Interviewer: The target is an XRE-family helix-turn-helix transcriptional regulator from Bacillaceae, or possibly one domain of it: MKPNPQLLFELGNQFKRHRIHQGATQKKIADKANIEVSYLSDIERGLKNPTYDVLVRISRALGTTFFTISKAVEDEVFHNDKRK

The starting nanobody is: QVQLVESGGGLVQAGGSLRLSCAASGYTSSIFQNGWFRQAPGKEREGVAAMDTKDGSALYADSVKGRFTISRDKGKNTVYLQMDSLKPEDTATYYCAASTISSGGRVRLHWGQGTQVTVSS

Predicted structure:
């Protein structure tokens, strides 16, 4: 089964939102998460499917939890399923 | 509210080029990311290209790198997908997407209705 591209796109949106809200650079967050800066940059643009471990590490580096991030992603991606 | 309308799809021979356009209307000042996705019949929708609206940085699916280019006309709220060296495998309905953020920090995802691209051999 291939990854859901809408989820990946919105995941990148949420990571970027949280990073920019705290005024942090991609380098700072990537260093804290122990991943390459280019990899974080790709994840923020929504075309990479990172592992669960990486998702948790990025979330913690942002000072939040992947639970919080994933809830926001799913709320947005599946929001329109309930409209009408 | 944001509305997205794709255009520029059509029938083209393999090796040819097409340029897709995505015109945004409504509350467009809140758009912070644009993307292109595609879906072939019987297949799952897949991401093709994405671009940050602030710094213009772009990312491409491996299958289209070097052949497709995403760009944006800042003055016209229009996003483009230049598709060169087209292959039959690129045949799909192409959708544009936009991510918006409100003053309260809420992120919303918007989709267009799609435009058909058919590449014949």
């Amino acid at each position: 089964m291939k990854p859901n591209p809408q989820l990946l796109f919105e995941l990148g949106n949420q990571f970027k939102r949280h990073r920019i809200h705290q005024g942090a650079t991609q380098k700072k967050i990537a260093d804290k998460a122990n991943i390459e800066v280019s990899y974080l940059s790709d994840i923020e643009r929504g075309l990479k499917n990172p592992t669960y471990d990486v998702l948790v590490r990025i979330s913690r580096a942002l000072g939040t939890t992947f639970f919080t991030i994933s809830k926001a992603v799913e709320d947005e991606v599946f929001h329109n399923d309930k409209r009408k | 509210q944001v509305q997205l309308v794709e255009s520029g799809g059509g029938l083209v021979q393999a090796g040819g080029s097409l340029r897709l356009s995505c015109a945004a209307s409504g509350y467009t000042s809140s758009i912070f990311q644009n993307g292109w996705f595609r879906q072939a019949p019987g297949k799952e929708r897949e991401g093709v290209a994405a671009m940050d609206t602030k710094d213009g940085s772009a990312l491409y699916a491996d299958s289209v790198k070097g052949r497709f280019t995403i760009s944006r006309d800042k003055g016209k709220n229009t996003v483009y997908l230049q598709m060169d060296s087209l292959k039959p495998e690129d045949t799909a309905t192409y959708y544009c997407a936009a991510s918006t953020i409100s003053s309260g920090g809420r992120v919303r995802l918007h989709w267009g209705q799609g435009t058909q691209v058919t590449v014949s051999s």

Where do they meet?

Designer: On a mostly helical surface. The binder's CDR1 and CDR3 lie along target Phe9, Asn13 and Arg17, with CDR3 also reaching Glu76, while CDR2 meets target Lys16, Asp42, Arg45 and Leu47. Numbering is sequential along each chain, with no antibody scheme. All structures and effects on binding here are computed from a model's assessment of the interface, and none is measured.

Interviewer: What do F32M and N34D do in CDR1?

Designer: Together they are expected to hurt. Binder Phe32 rests against target Asn13, while Asn34 only grazes target Phe9. The variant has no reliable pose, so losing the ring or putting a charge near Phe9 are only possible explanations.

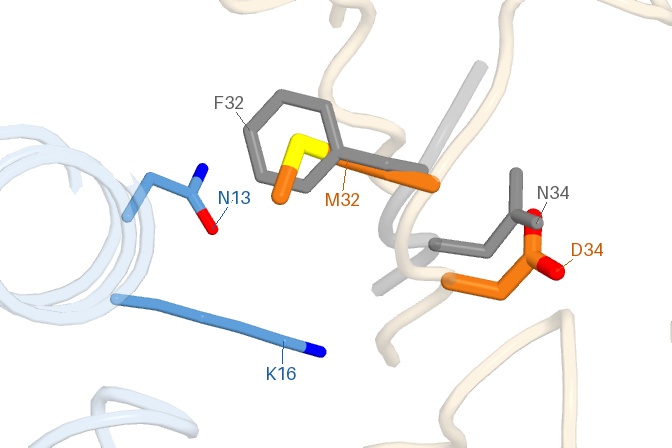
F32M and N34D near target Asn13 and Lys16, with old side chains gray, new ones orange and target residues blue. Each close-up shows one of several predicted models, with close polar atoms joined by dashes; the text follows the consensus of the predictions, so the two can differ.

Interviewer: And G35S with L59F?

Designer: That pair is predicted to diminish binding sharply. Binder Gly35 in CDR1 just brushes target Phe9, and Leu59 in CDR2 lies against target Asp42, Arg45 and Leu47. Both replacements add bulk, so crowding is plausible, though no dependable pose confirms it.

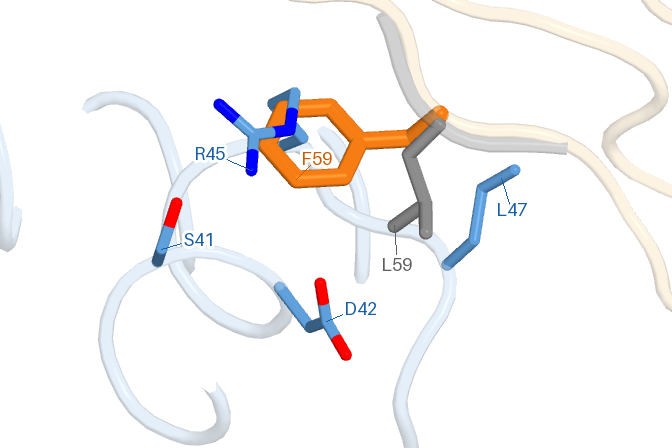
L59F laid onto the earlier design's pose, beside target Ser41, Asp42, Arg45 and Leu47.

Interviewer: What about F32S with L59V?

Designer: This variant is predicted to bind more weakly. Both side chains shrink, perhaps giving up packing on target Asn13 and around target Arg45, but its placement is uncertain.

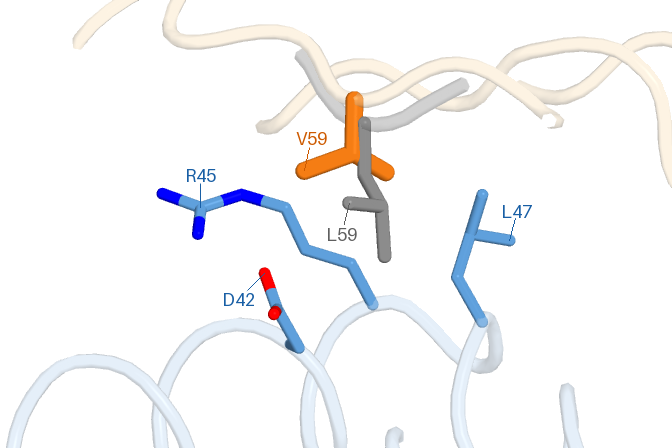
L59V beside target Asp42, Arg45 and Leu47.

Interviewer: How do G104S and V107I fare in CDR3?

Designer: They are computed to be unfavorable, so the starting design remains the current lead. Binder Gly104 has no consistent target contact, and Val107 sits against target Asn13. Serine may restrict the loop, or isoleucine may fit poorly; the pose is too uncertain to say.

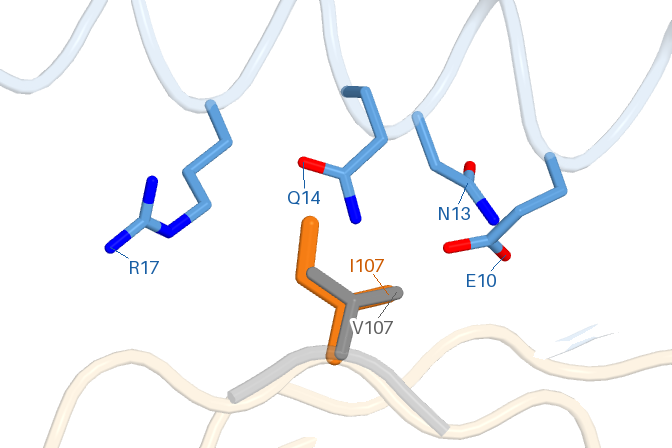
V107I with target Glu10, Asn13, Gln14 and Arg17.

Interviewer: The next trial combines L59N and R108H.

Designer: These are expected to enhance affinity greatly, and the variant becomes the current lead. Where Leu59 only packed, Asn59 hydrogen-bonds to target Ser41, Asp42 and Arg45. An amide can both donate and accept hydrogen bonds, which seems to suit this polar patch. In CDR3, His108 trades arginine's salt bridge with target Glu76 for a hydrogen bond and still packs there.

Binder Phe32 also gains contact with target Arg17, while Gln33 touches target Lys16 and hydrogen-bonds to the target's Glu44 backbone. Since the changes come together, neither can take sole credit.

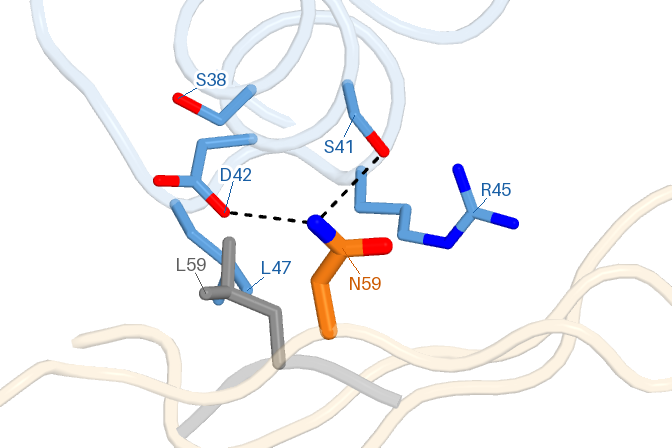
L59N among target Ser38, Ser41, Asp42, Arg45 and Leu47.

Interviewer: With those carried forward, what do G105R and V107A do?

Designer: They are expected to hurt badly. In the current lead, Gly105 makes a backbone hydrogen bond to target Arg17, and Val107 nestles against target Glu10, Asn13, Gln14 and Arg17. No convincing pose emerges, but arginine could repel Arg17, and alanine would fill less space.

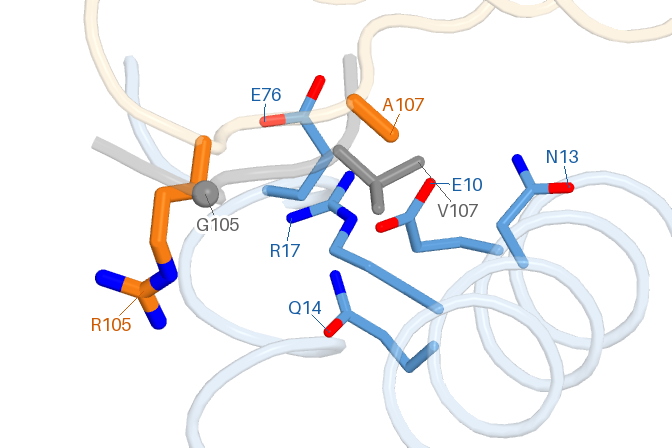
V107A and G105R with target Glu10, Asn13, Gln14, Arg17 and Glu76.

Interviewer: And V107S with L109F?

Designer: A large loss of affinity is predicted. Leu109 in CDR3 covers target Gln6, Phe9 and Glu10, and its backbone bonds to target Glu76. A rigid ring might not fit there, while serine removes valine's nonpolar bulk. Without a trustworthy pose, both ideas are tentative.

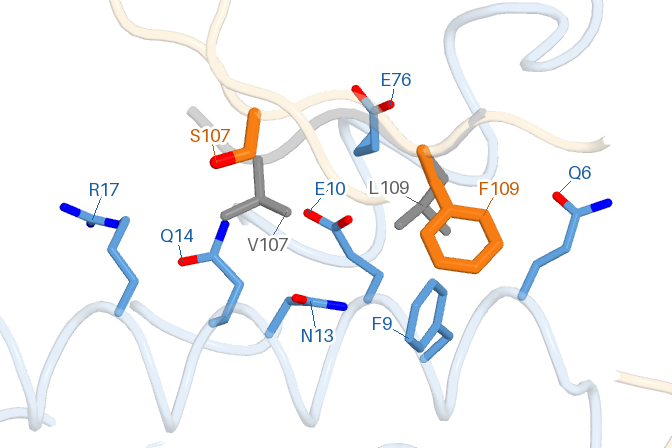
V107S and L109F laid onto the earlier design's pose, with target Gln6, Phe9, Glu10, Asn13, Gln14, Arg17 and Glu76.

Interviewer: What happens with S57D and V107L?

Designer: The pair is computed to be strongly unfavorable. In CDR2, Asp57 keeps the backbone hydrogen bond to target Arg45 but loses serine's additional one. Leu107 retains valine's contacts except target Glu10. Binder Leu109 also leaves Glu10, and Gln33 leaves target Lys16.

There are gains: binder Asp52 forms a salt bridge with target Arg45, and Leu109 packs against target Glu76. Leucine's longer shape may unsettle CDR3, but the contacts don't fully explain so large a drop.

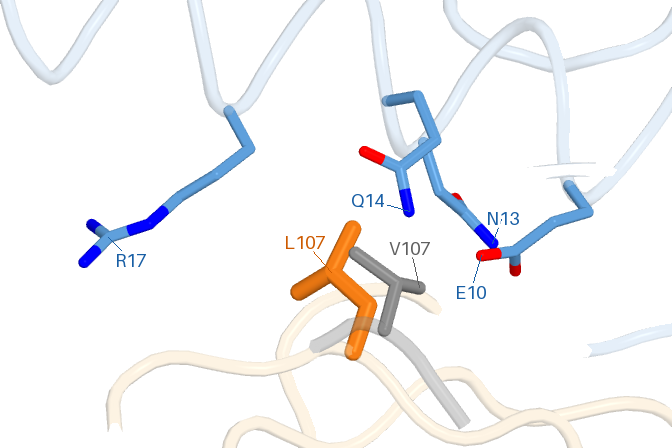
V107L beside target Glu10, Asn13, Gln14 and Arg17.

Interviewer: Suppose V107L comes with S99Y instead?

Designer: That variant is predicted to bind far more weakly than the current lead. Ser99 in CDR3 tucks against target Phe9 and hydrogen-bonds to target Asn13, where tyrosine may be too large. The pose is unresolved, and Leu107 could contribute too.

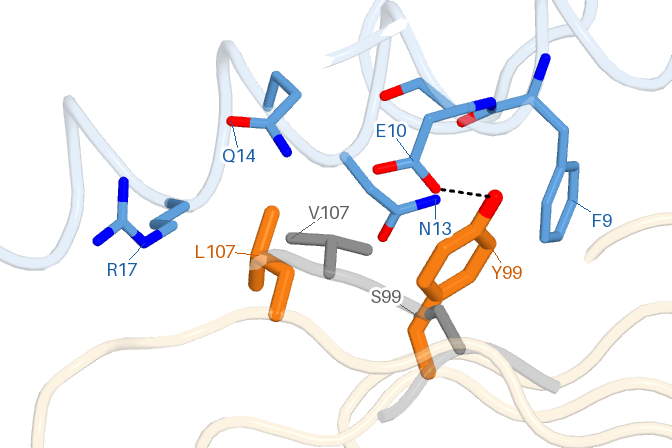
V107L and S99Y with target Phe9, Glu10, Asn13, Gln14 and Arg17.

Interviewer: How about N59E and G105P?

Designer: They are expected to reduce affinity steeply, and no reliable pose results. Glutamate would replace Asn59's hydrogen-bond donor with a negative charge near target Asp42. Proline constrains the backbone where Gly105 bonds to target Arg17. Either could be responsible.

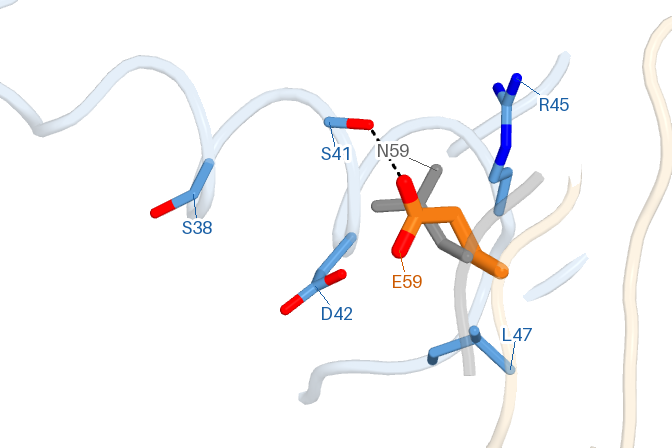
N59E near target Ser38, Ser41, Asp42, Arg45 and Leu47.

Interviewer: And F32H with N59T?

Designer: These are predicted to diminish binding greatly. Phe32 lies against target Lys16 and Arg17, whose long side chains may prefer it to the more polar histidine. Threonine is shorter than asparagine and may miss its bonds to target Ser41, Asp42 and Arg45. The variant's own contacts are uncertain.

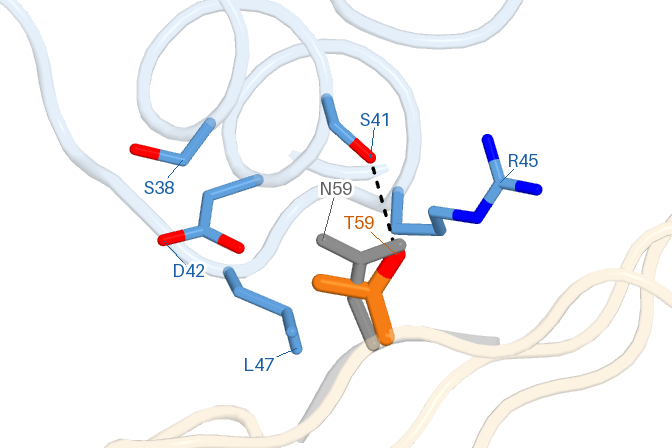
N59T near target Ser38, Ser41, Asp42, Arg45 and Leu47.

Interviewer: What do M51S and L109Y give?

Designer: A result computed to be highly unfavorable. Met51 in CDR2 hardly reaches target Arg45, so its role may be to support the binder's fold. Tyrosine could overcrowd Leu109's place beside target Gln6, Phe9 and Glu10, though there is no firm pose to check.

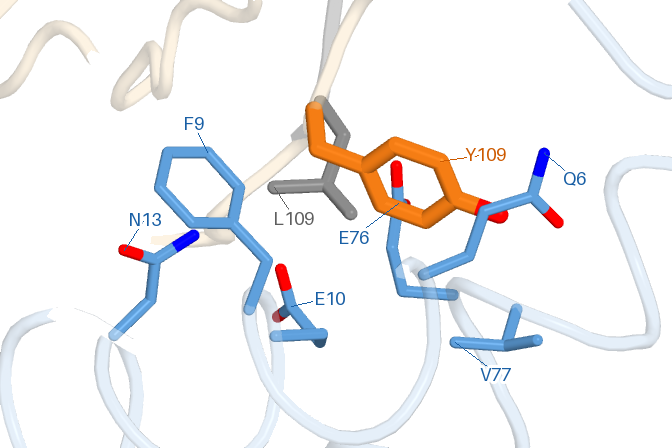
L109Y with target Gln6, Phe9, Glu10, Asn13, Glu76 and Val77.

Interviewer: What about S57D with N59L?

Designer: That is expected to hurt considerably, and the binder's placement becomes unclear. Restoring leucine removes the amide facing target Ser41, Asp42 and Arg45, while aspartate replaces the serine hydroxyl beside Arg45. His108 is still present, so it evidently cannot offset both changes.

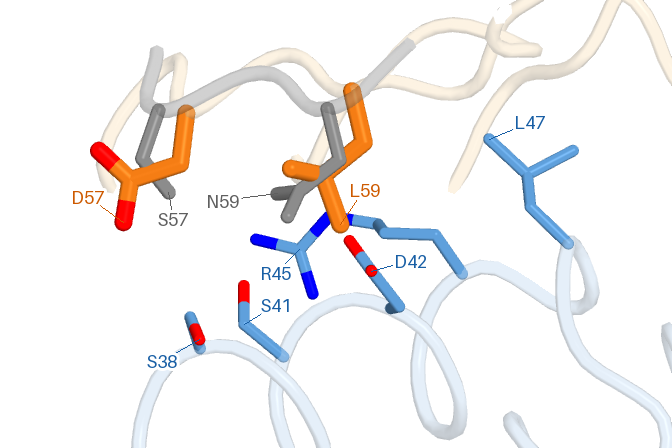
N59L and S57D with target Ser38, Ser41, Asp42, Arg45 and Leu47.

Interviewer: And A50V with S57D?

Designer: This pair is predicted to boost binding, and the variant becomes the current lead. In CDR2, Val50 packs against target Arg45 as alanine did, and adds a backbone hydrogen bond to it. Asp57 again keeps only its backbone bond to Arg45. Binder Phe32 gains target Ile20, while framework Phe37 and Glu44 lose target Pro5 and Lys2, respectively.

Valine may seat CDR2 more snugly, and aspartate's charge may suit the nearby arginine, although it forms no salt bridge. Asp57 also appears in two variants predicted to be much weaker, so its partner changes seem to matter.

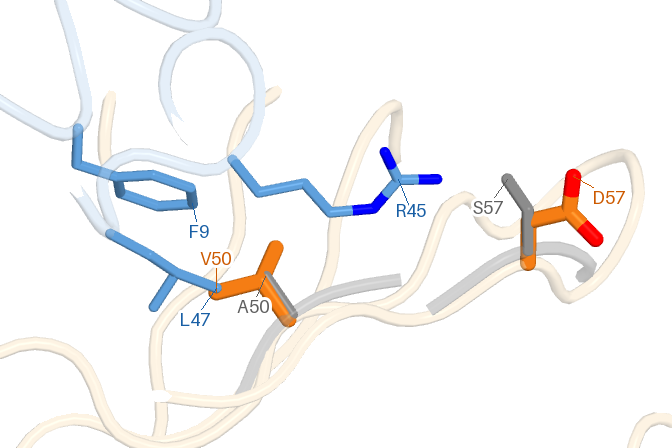
A50V and S57D with target Phe9, Arg45 and Leu47.

Interviewer: On that new lead, what do F32E and L109N do?

Designer: They are expected to reduce affinity severely. Phe32 spans target Asn13, Lys16, Arg17 and Ile20, whereas Glu32 merely grazes Lys16, despite their opposite charges. Asn109 loses target Gln6, keeps its other contacts and adds hydrogen bonds to target Glu10 and Asn13. Binder Asn59 gains a bond to the target's Ser41 backbone, but Gln33 loses target Phe9, Asn13 and Lys16. The extra hydrogen bonds apparently cannot make up for the loosening of CDR1.

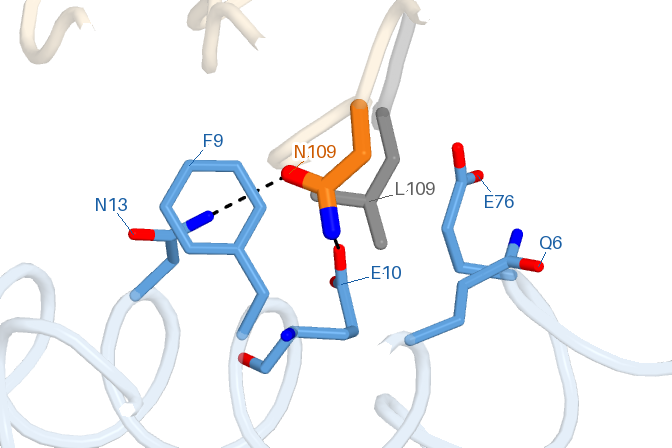
L109N with target Gln6, Phe9, Glu10, Asn13 and Glu76.

Interviewer: How do V50P and D52S fare?

Designer: The variant is predicted to bind much more weakly, with no dependable pose. Serine cannot reproduce the salt bridge from binder Asp52 to target Lys16, and proline may distort the strand where Val50 meets target Arg45.

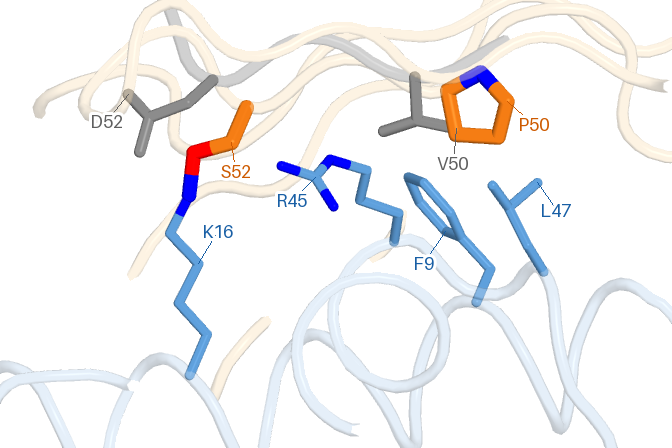
V50P and D52S with target Phe9, Lys16, Arg45 and Leu47.

Interviewer: And G105A with L109Y?

Designer: They are computed to be very unfavorable. Even a methyl group might disturb the turn that lets Gly105 bond to target Arg17, and tyrosine may again be too bulky near target Phe9. The pose is too uncertain to separate the two.

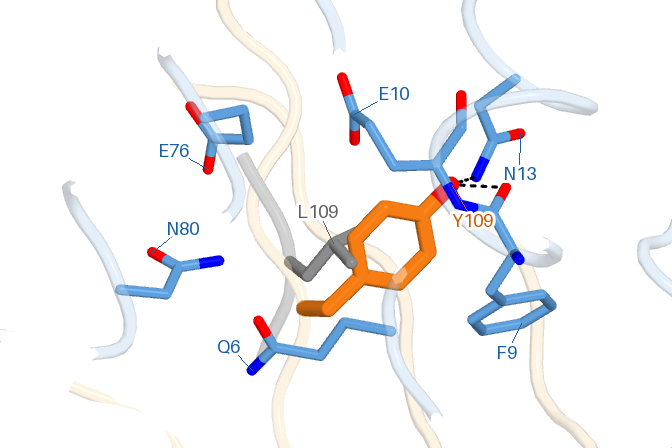
L109Y with target Gln6, Phe9, Glu10, Asn13, Glu76 and Asn80.

Interviewer: Which design comes out best overall?

Designer: The one carrying A50V, S57D, L59N and R108H. It is predicted to bind far more tightly than the start, with moderate confidence in the modelled interface.

Its sequence is: QVQLVESGGGLVQAGGSLRLSCAASGYTSSIFQNGWFRQAPGKEREGVAVMDTKDGDANYADSVKGRFTISRDKGKNTVYLQMDSLKPEDTATYYCAASTISSGGRVHLHWGQGTQVTVSS

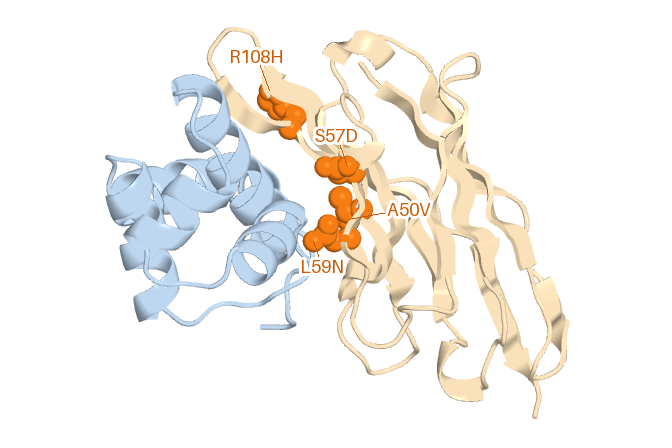
The final complex, with the target pale blue, the binder pale orange and side chains that differ from the start as orange spheres.

Interviewer: So what does this target want from a binder?

Designer: Around target Ser41, Asp42 and Arg45, the predictions favor a neutral amide at binder position 59, alongside Val50 and Asp57. Target Lys16 pairs with an acid, binder Asp52, and target Glu76 is met by His108 and a salt bridge from Arg106.

Along the target helix from Gln6 to Ile20, they favor close packing: an aromatic Phe32, a compact Val107 and an aliphatic Leu109. Gln33 and the small Ser99 supply hydrogen bonds to target Asn13, and Gly105 offers its backbone to target Arg17.

They argue against aromatic rings at binder positions 99 and 109, resizing Val107, replacing Gly105, losing Asn59's amide or Asp52's charge, and trading Phe32 for a polar residue. Every trial pairs two changes, so these preferences for individual positions remain inferences.